Engineer: The target is a nucleoid-associated protein from Thermomonosporaceae: MDADREKLQAELRQIEERAGKIREELSALAIEAKSNDGLIEVTVVGQGRLHALTLDPRVKRLDVEELAERIVGMTNDALDLLHHETAAKMREAFPEFTDDLPFGGEESPWRV

The starting nanobody, numbered sequentially rather than by an antibody scheme, is: EVQLVESGGGLVQAGGSLRLSCVASGIPLSYAAMAWYRQPPGNERDWVATIMQFSIHYADSVKGRFTVSRDNAKNTLYLQMNSLEPEDTATYYCWDMDLGIWGQGTLVTVSS

Predicted structure:
Amino acid sequence: MDADREKLQAELRQIEERAGKIREELSALAIEAKSNDGLIEVTVVGQGRLHALTLDPRVKRLDVEELAERIVGMTNDALDLLHHETAAKMREAFPEFTDDLPFGGEESPWRV
Amino acid sequence: EVQLVESGGGLVQAGGSLRLSCVASGIPLSYAAMAWYRQPPGNERDWVATIMQFSIHYADSVKGRFTVSRDNAKNTLYLQMNSLEPEDTATYYCWDMDLGIWGQGTLVTVSS
């Protein structure tokens, strides 16, 4: 009775420690994306924030609309990778929970 | 039904080159986030490269030697492998990031 409660509380503390560790790992994620021609670099970080944008001066040869489309596209590519990495790390850290969701397990990672 | 089929694997001498193909059916590959993975004999599957709409990402071990591309008219993803080393020996898989589906794999053996 008390021994069973103490065992359950120890197991919950272990889950909480694992959750804290994965939260730190996710907060430290950074995705760097570079265009094929090397003219544009973006970095997004853990909470889905754009951290850095670097433009080579040669981008001035592009139409501003083309430049804007590339920046948006590369930022969205980097965010998609960040989301995918987040989901993969969550599945790795908590494999016992990924297939037990009653409403489907293949939806976006933010639904976990 | 969506299928990914890899081909182009074989035996090659160290320092040689191969080009792998991944043909998709049932989905268009244009703008899809696609990846190459490899599984060395007796080991876990390792990430090789990812191609997205606006960016391409490589594992450090293959940068400068491997190139990913796609041909949207042929619905085909390519992996050009140059300067092959025995450590590149593996079964190579293509993978669709959004759908989470794998191809059947193609074996690459690099002899010294």
């Amino acid at each position: 009775m008390d021994a069973d409660r103490e065992k359950l509380q120890a197991e919950l503390r272990q889950i909480e420690e694992r959750a804290g560790k994965i939260r730190e790992e996710l907060s430290a994620l950074a995705i760097e994306a570079k265009s094929n021609d090397g003219l544009i670099e973006v970095t997004v970080v853990g909470q889905g924030r754009l951290h850095a944008l670097t433009l080579d001066p040669r981008v001035k040869r592009l139409d501003v609309e083309e430049l804007a489309e590339r920046i948006v596209g590369m930022t969205n590519d980097a965010l998609d990778l960040l989301h995918h990495e987040t989901a993969a790390k969550m599945r790795e850290a908590f494999p016992e929970f990924t297939d037990d969701l009653p409403f489907g397990g293949e939806e976006s990672p933010w639904r976990v | 039904e969506v299928q990914l089929v890899e081909s182009g694997g074989g035996l090659v001498q160290a320092g040689g080159s191969l080009r792998l193909s991944c043909v998709a059916s049932g989905i268009p590959l244009s703008y899809a986030a696609m990846a190459w993975y490899r599984q060395p004999p007796g080991n876990e599957r390792d990430w090789v490269a990812t191609i997205m709409q606006f960016s391409i990402h490589y594992a450090d071990s293959v940068k400068g030697r491997f190139t990913v591309s796609r041909d949207n008219a042929k619905n085909t993803l390519y992996l050009q492998m140059n300067s092959l080393e025995p450590e590149d020996t593996a079964t190579y898989y293509c993978w669709d990031m959004d759908l989470g589906i794998w191809g059947q794999g193609t074996l690459v053996t690099v002899s010294s």

Analyst: Every structure and binding effect here is a computer prediction, not a measurement.

Engineer: The first mutant is T50→I/M52→I/F54→I, in the binder's CDR2. What happens?

Analyst: Binder T50 grazes target L81, M52 rests on target D77 and L81, and F54 lies across target E69, R70, G73, M74 and D77, its backbone hydrogen-bonding to D77. The mutant is predicted to destabilize the complex. It has no reliable placement, and the three swaps can't be judged separately.

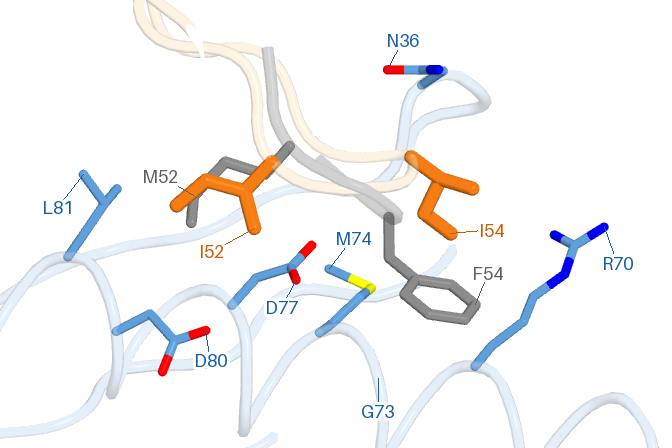
Binder F54→I and M52→I are overlaid on the earlier pose near target M74, D77 and L81, with old side chains gray, new ones orange and target residues blue. The close-ups each come from a single predicted structure, whose polar contacts are dashed; the text follows the consensus of the predictions, so the two can differ.

Engineer: What about Q53→P/F54→R/S55→Y?

Analyst: Besides F54, this replaces Q53, which skims target D77, and S55, which hydrogen-bonds to it through both backbone and side chain. The result is a predicted loss, with no dependable binding geometry. Proline may constrain the loop, or tyrosine may crowd it.

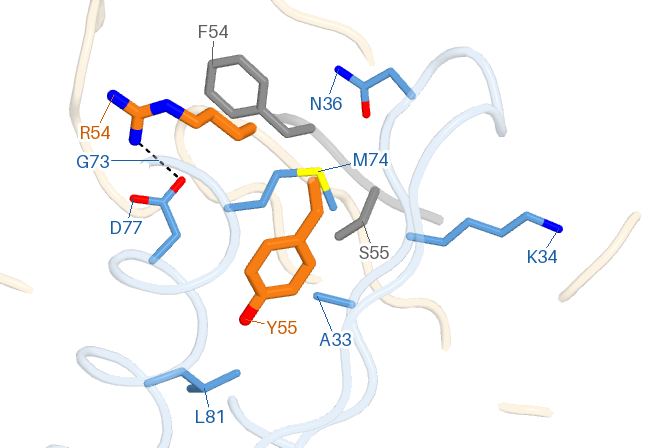
Binder F54→R and S55→Y appear beside target G73, M74 and D77.

Engineer: And T50→S/Q53→F/F54→L?

Analyst: T50 and Q53 touch the target only lightly, while F54 covers a stretch of its helix. This is predicted to be deleterious. The docking is too uncertain to show why.

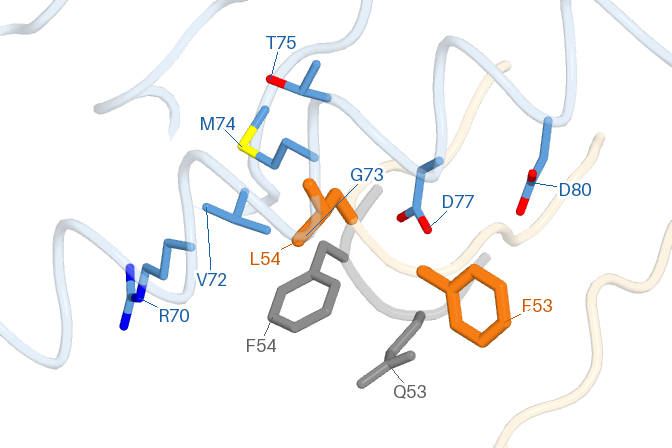
Binder F54→L and Q53→F are overlaid on the earlier pose near target R70, G73 and D77.

Engineer: How does Q53→V/F54→L/S55→D fare?

Analyst: All three original residues meet target D77. The mutant gives a predicted loss, so the starting design remains our template. No clear arrangement emerges, though an aspartate at 55 could repel D77.

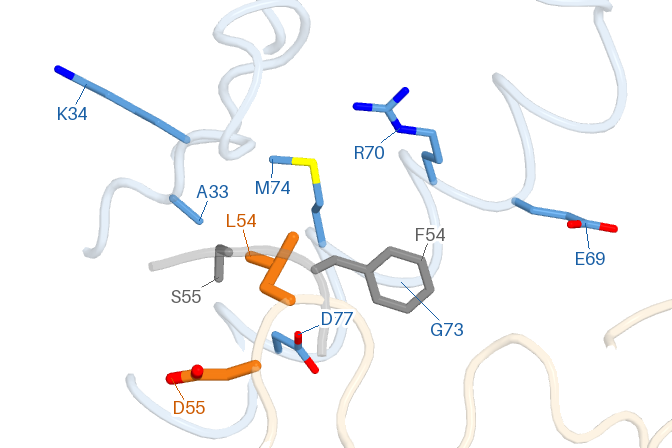
Binder F54→L and S55→D are shown with target R70, M74 and D77.

Engineer: What does Q53→R do alone?

Analyst: The glutamine only brushes target D77, and replacing it is predicted to be neutral. Arginine also just brushes D77, with no salt bridge despite its positive charge. Binder W47 and H57 pick up contact with target V112, but the swap isn't kept.

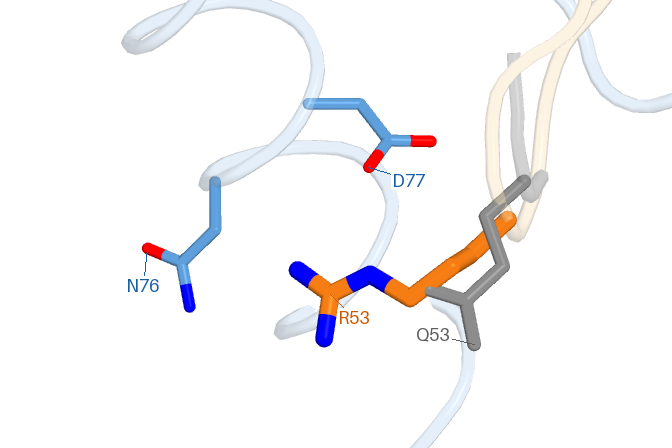
Binder Q53→R is shown near target N76 and D77.

Engineer: And I56→Y?

Analyst: I56 leans on N36 in a target loop. Predicted stability is about unchanged, so the template stays. Tyrosine keeps that contact and adds a hydrogen bond to N36, but the binder shifts and its F54 leaves target E69. Those effects may cancel.

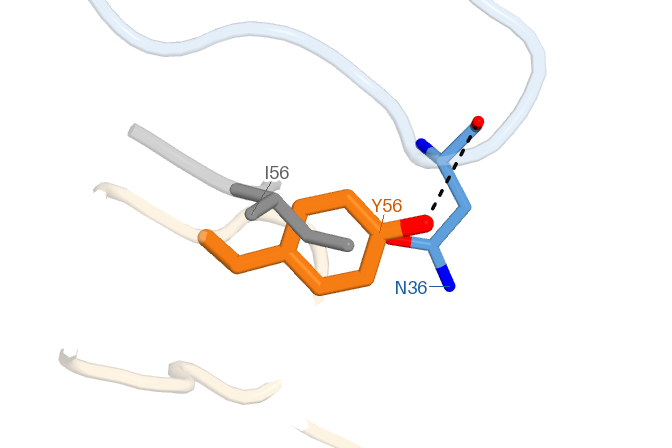
Binder I56→Y appears beside target N36.

Engineer: What comes of S55→Q?

Analyst: Serine hydrogen-bonds to target D77 through its hydroxyl and backbone. Glutamine is predicted to destabilize the complex, and the binder can't be placed with confidence. Since glutamine can also form hydrogen bonds, its greater length is the likelier problem.

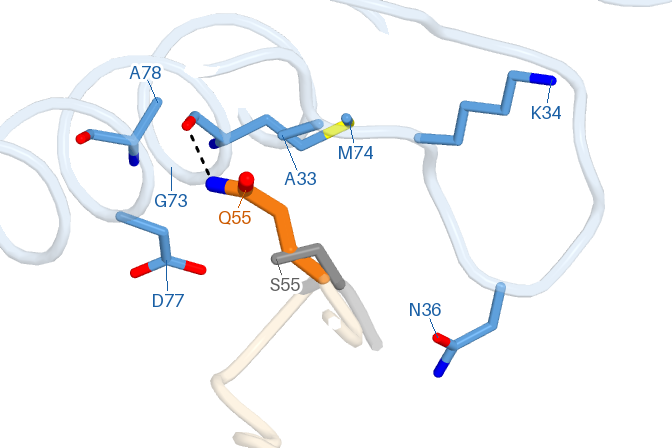
Binder S55→Q is shown among target A33, K34, M74 and D77.

Engineer: How about I56→L?

Analyst: This again replaces the isoleucine against target N36. It is predicted to be beneficial and becomes the template. Leucine still touches N36, while the binder shifts, separating its M52 from target L81 and its F54 from target E69. The contacts don't explain the gain, but moving the side chain's branch away from the backbone may ease the fit.

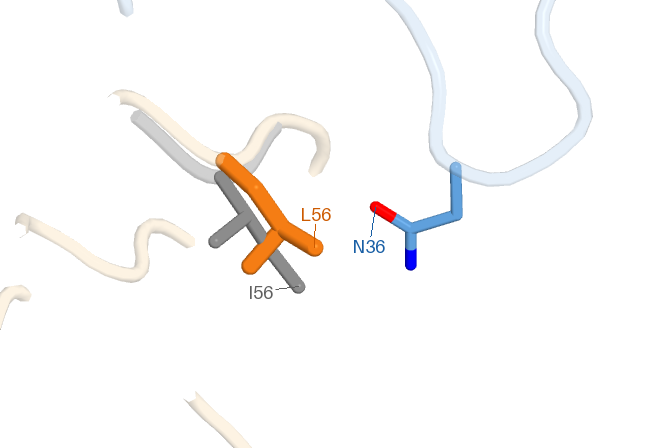
Binder I56→L is drawn with target N36.

Engineer: On that template, what does F54→H/H57→F/D98→G do?

Analyst: F54 lies on target R70, G73, M74 and D77. H57 hydrogen-bonds to the backbone of target E32 and touches A33 and L81, while D98, in CDR3, has no lasting contact. The mutant is predicted to stabilize the complex, and all three swaps carry forward.

F57 gives up that hydrogen bond but nestles between the target's strand, at I31, E32 and A33, and its helix, at D77, A78 and L81. H54 keeps its predecessor's contacts except R70, and G98 grazes target S108. As the binder shifts, M52 reaches target W110, S55 settles against D77, and L56 forms a backbone-to-backbone hydrogen bond with target K34. Phenylalanine plausibly suits its largely nonpolar patch, but no swap can be credited alone.

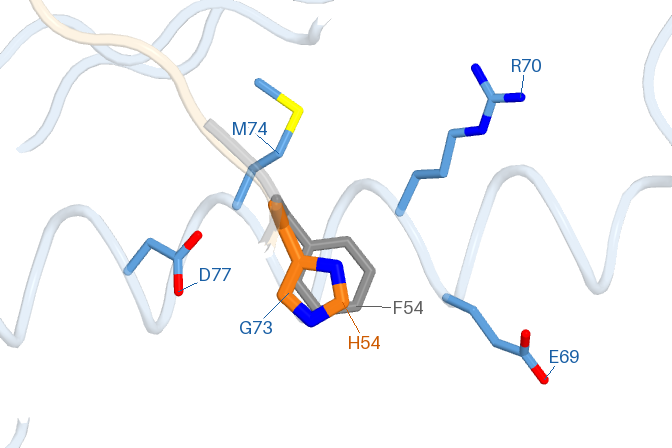
Binder F54→H is shown with target R70, G73, M74 and D77.

Engineer: What happens with L56→V?

Analyst: Leucine touches target N36 and pairs with the backbone of K34. Valine brings a large predicted loss. Both interactions survive, but a salt bridge between binder K63 and target E32 disappears. A shorter side chain, branched beside the backbone, may seat the loop less well.

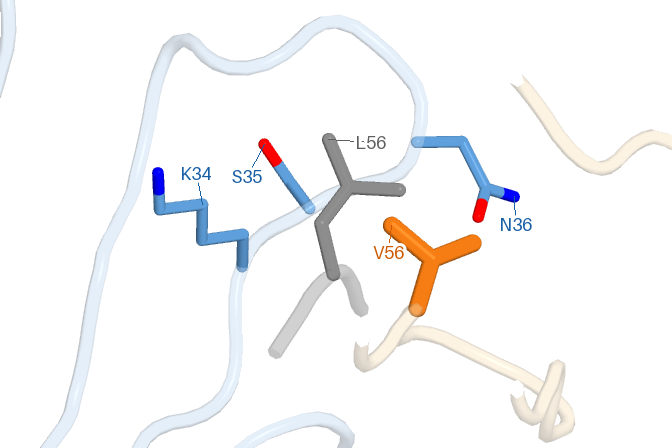
Binder L56→V appears alongside target K34, S35 and N36.

Engineer: And I27→L/S55→D/F57→Y?

Analyst: I27, in CDR1, has no persistent contact, S55 bonds to target D77, and F57 sits between strand and helix. This is predicted to be strongly deleterious, leaving no trustworthy pose. Charge repulsion at 55 or a buried hydroxyl at 57 could contribute.

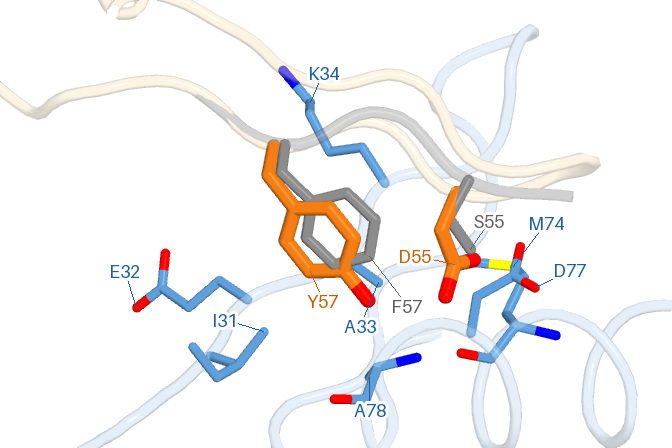
Binder F57→Y and S55→D are overlaid on the earlier pose near target I31, A33, D77 and A78.

Engineer: What about L56→T?

Analyst: The template's leucine lies against target N36, with its backbone bonded to K34. Threonine is predicted to destabilize the complex severely. The backbone bond holds, but the N36 contact goes. Threonine, valine and isoleucine all branch at the beta carbon and all trail leucine, which suggests that shape matters here.

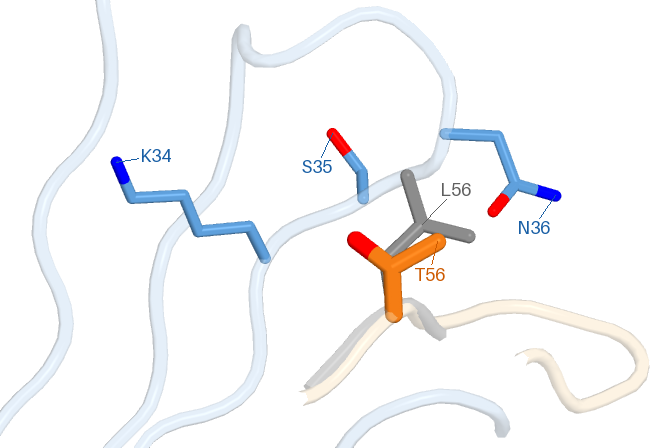
Binder L56→T is drawn beside target K34, S35 and N36.

Engineer: How does M52→N turn out?

Analyst: Methionine rests against target D77 and W110. The predicted loss is large, and the binder's position becomes uncertain. Short, polar asparagine probably can't replace a flexible, nonpolar chain against the tryptophan ring.

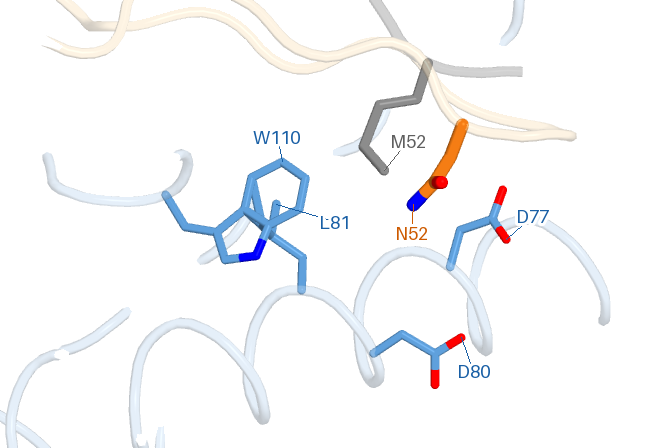
Binder M52→N is shown with target D77, D80, L81 and W110.

Engineer: And F57→Y/D96→R/G98→Y?

Analyst: F57 occupies the patch around target I31, A33 and A78. In CDR3, D96 has no regular target partner and G98 skims target S108. The mutant is predicted to be highly deleterious, with no credible docking. Both mutants carrying Y57 fare badly, but neither isolates it.

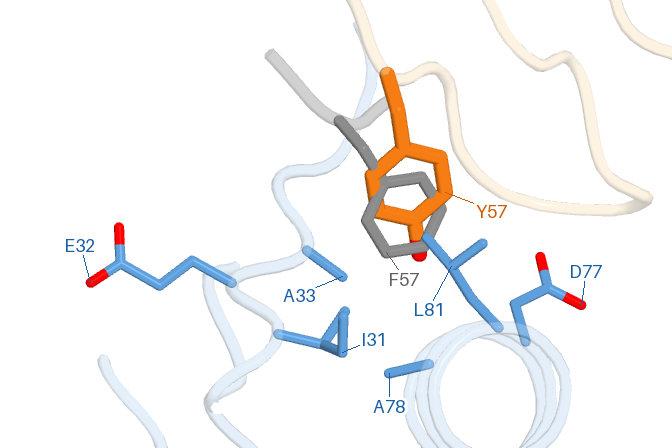
Binder F57→Y appears among target I31, A33, A78 and L81.

Engineer: What does S55→A do?

Analyst: Serine sits against target D77, hydrogen-bonding through side chain and backbone. Alanine gives a predicted gain and joins the template. It loses the hydroxyl's bond, keeps the backbone's, and touches target M74. Binder Q53 gains a backbone hydrogen bond to D77, and binder Y58 meets target K34. Given the glutamine result, small size seems to matter more here than a polar side chain.

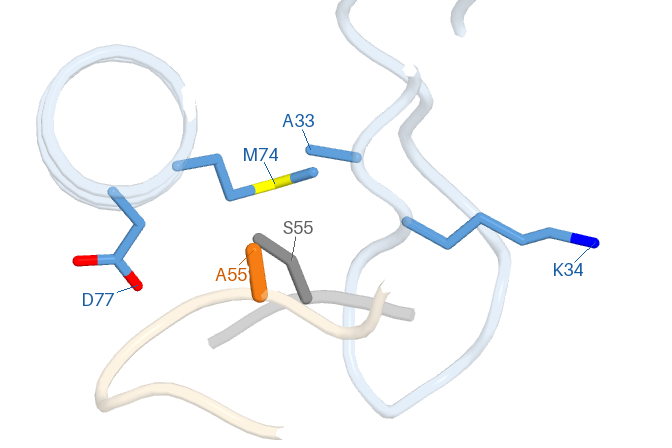
Binder S55→A is shown near target A33, K34, M74 and D77.

Engineer: What about A33→G in the binder's CDR1?

Analyst: That alanine touches target W110. The swap is predicted to be neutral and isn't adopted. Glycine loses the contact, suggesting that the methyl group contributes little.

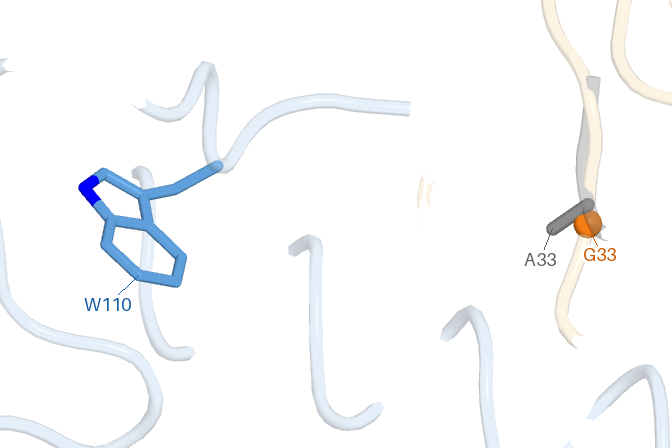
Binder A33→G is drawn with target W110.

Engineer: Which design comes out best overall?

Analyst: The one carrying F54→H/S55→A/I56→L/H57→F/D98→G. It shows a large predicted gain over the start, with moderate confidence in the modelled interface. Its sequence is: EVQLVESGGGLVQAGGSLRLSCVASGIPLSYAAMAWYRQPPGNERDWVATIMQHALFYADSVKGRFTVSRDNAKNTLYLQMNSLEPEDTATYYCWDMGLGIWGQGTLVTVSS

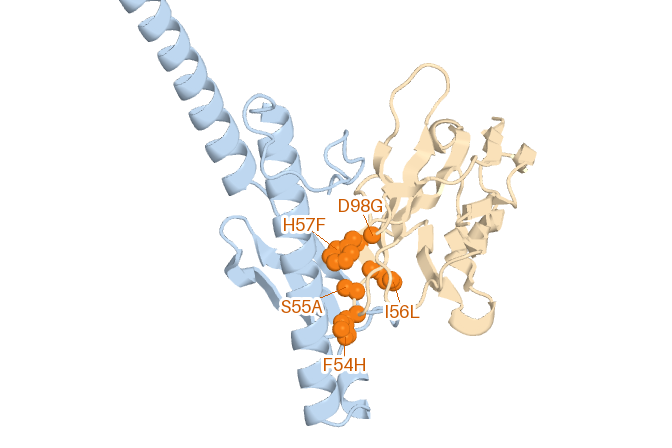
The whole final complex is shown with the target pale blue, the binder pale orange and side chains that differ from the start as orange spheres.

Engineer: So what does this target want from a binder?

Analyst: The predictions favor an interface carried by CDR2, with the backbone of binder residues 53 to 55 hydrogen-bonding to target D77, and that of 56 pairing with target K34. They favor methionine at 52 against target W110, a small alanine at 55 beside target M74, and leucine at 56 against target N36. Histidine at 54 along the helix and phenylalanine at 57 between strand and helix are supported only as a set with G98.

Around that core, binder K63 forms a salt bridge with target E32. Binder Y37 hydrogen-bonds to the backbone of target P109 and W110, while binder T50, W95 and M97 help enclose that segment.

The predictions argue against asparagine at 52, glutamine at 55 and beta-branched residues at 56. Aspartate or tyrosine at 55, aliphatic residues or arginine at 54, and tyrosine at 57 also look unfavorable, though that evidence comes only from combined swaps.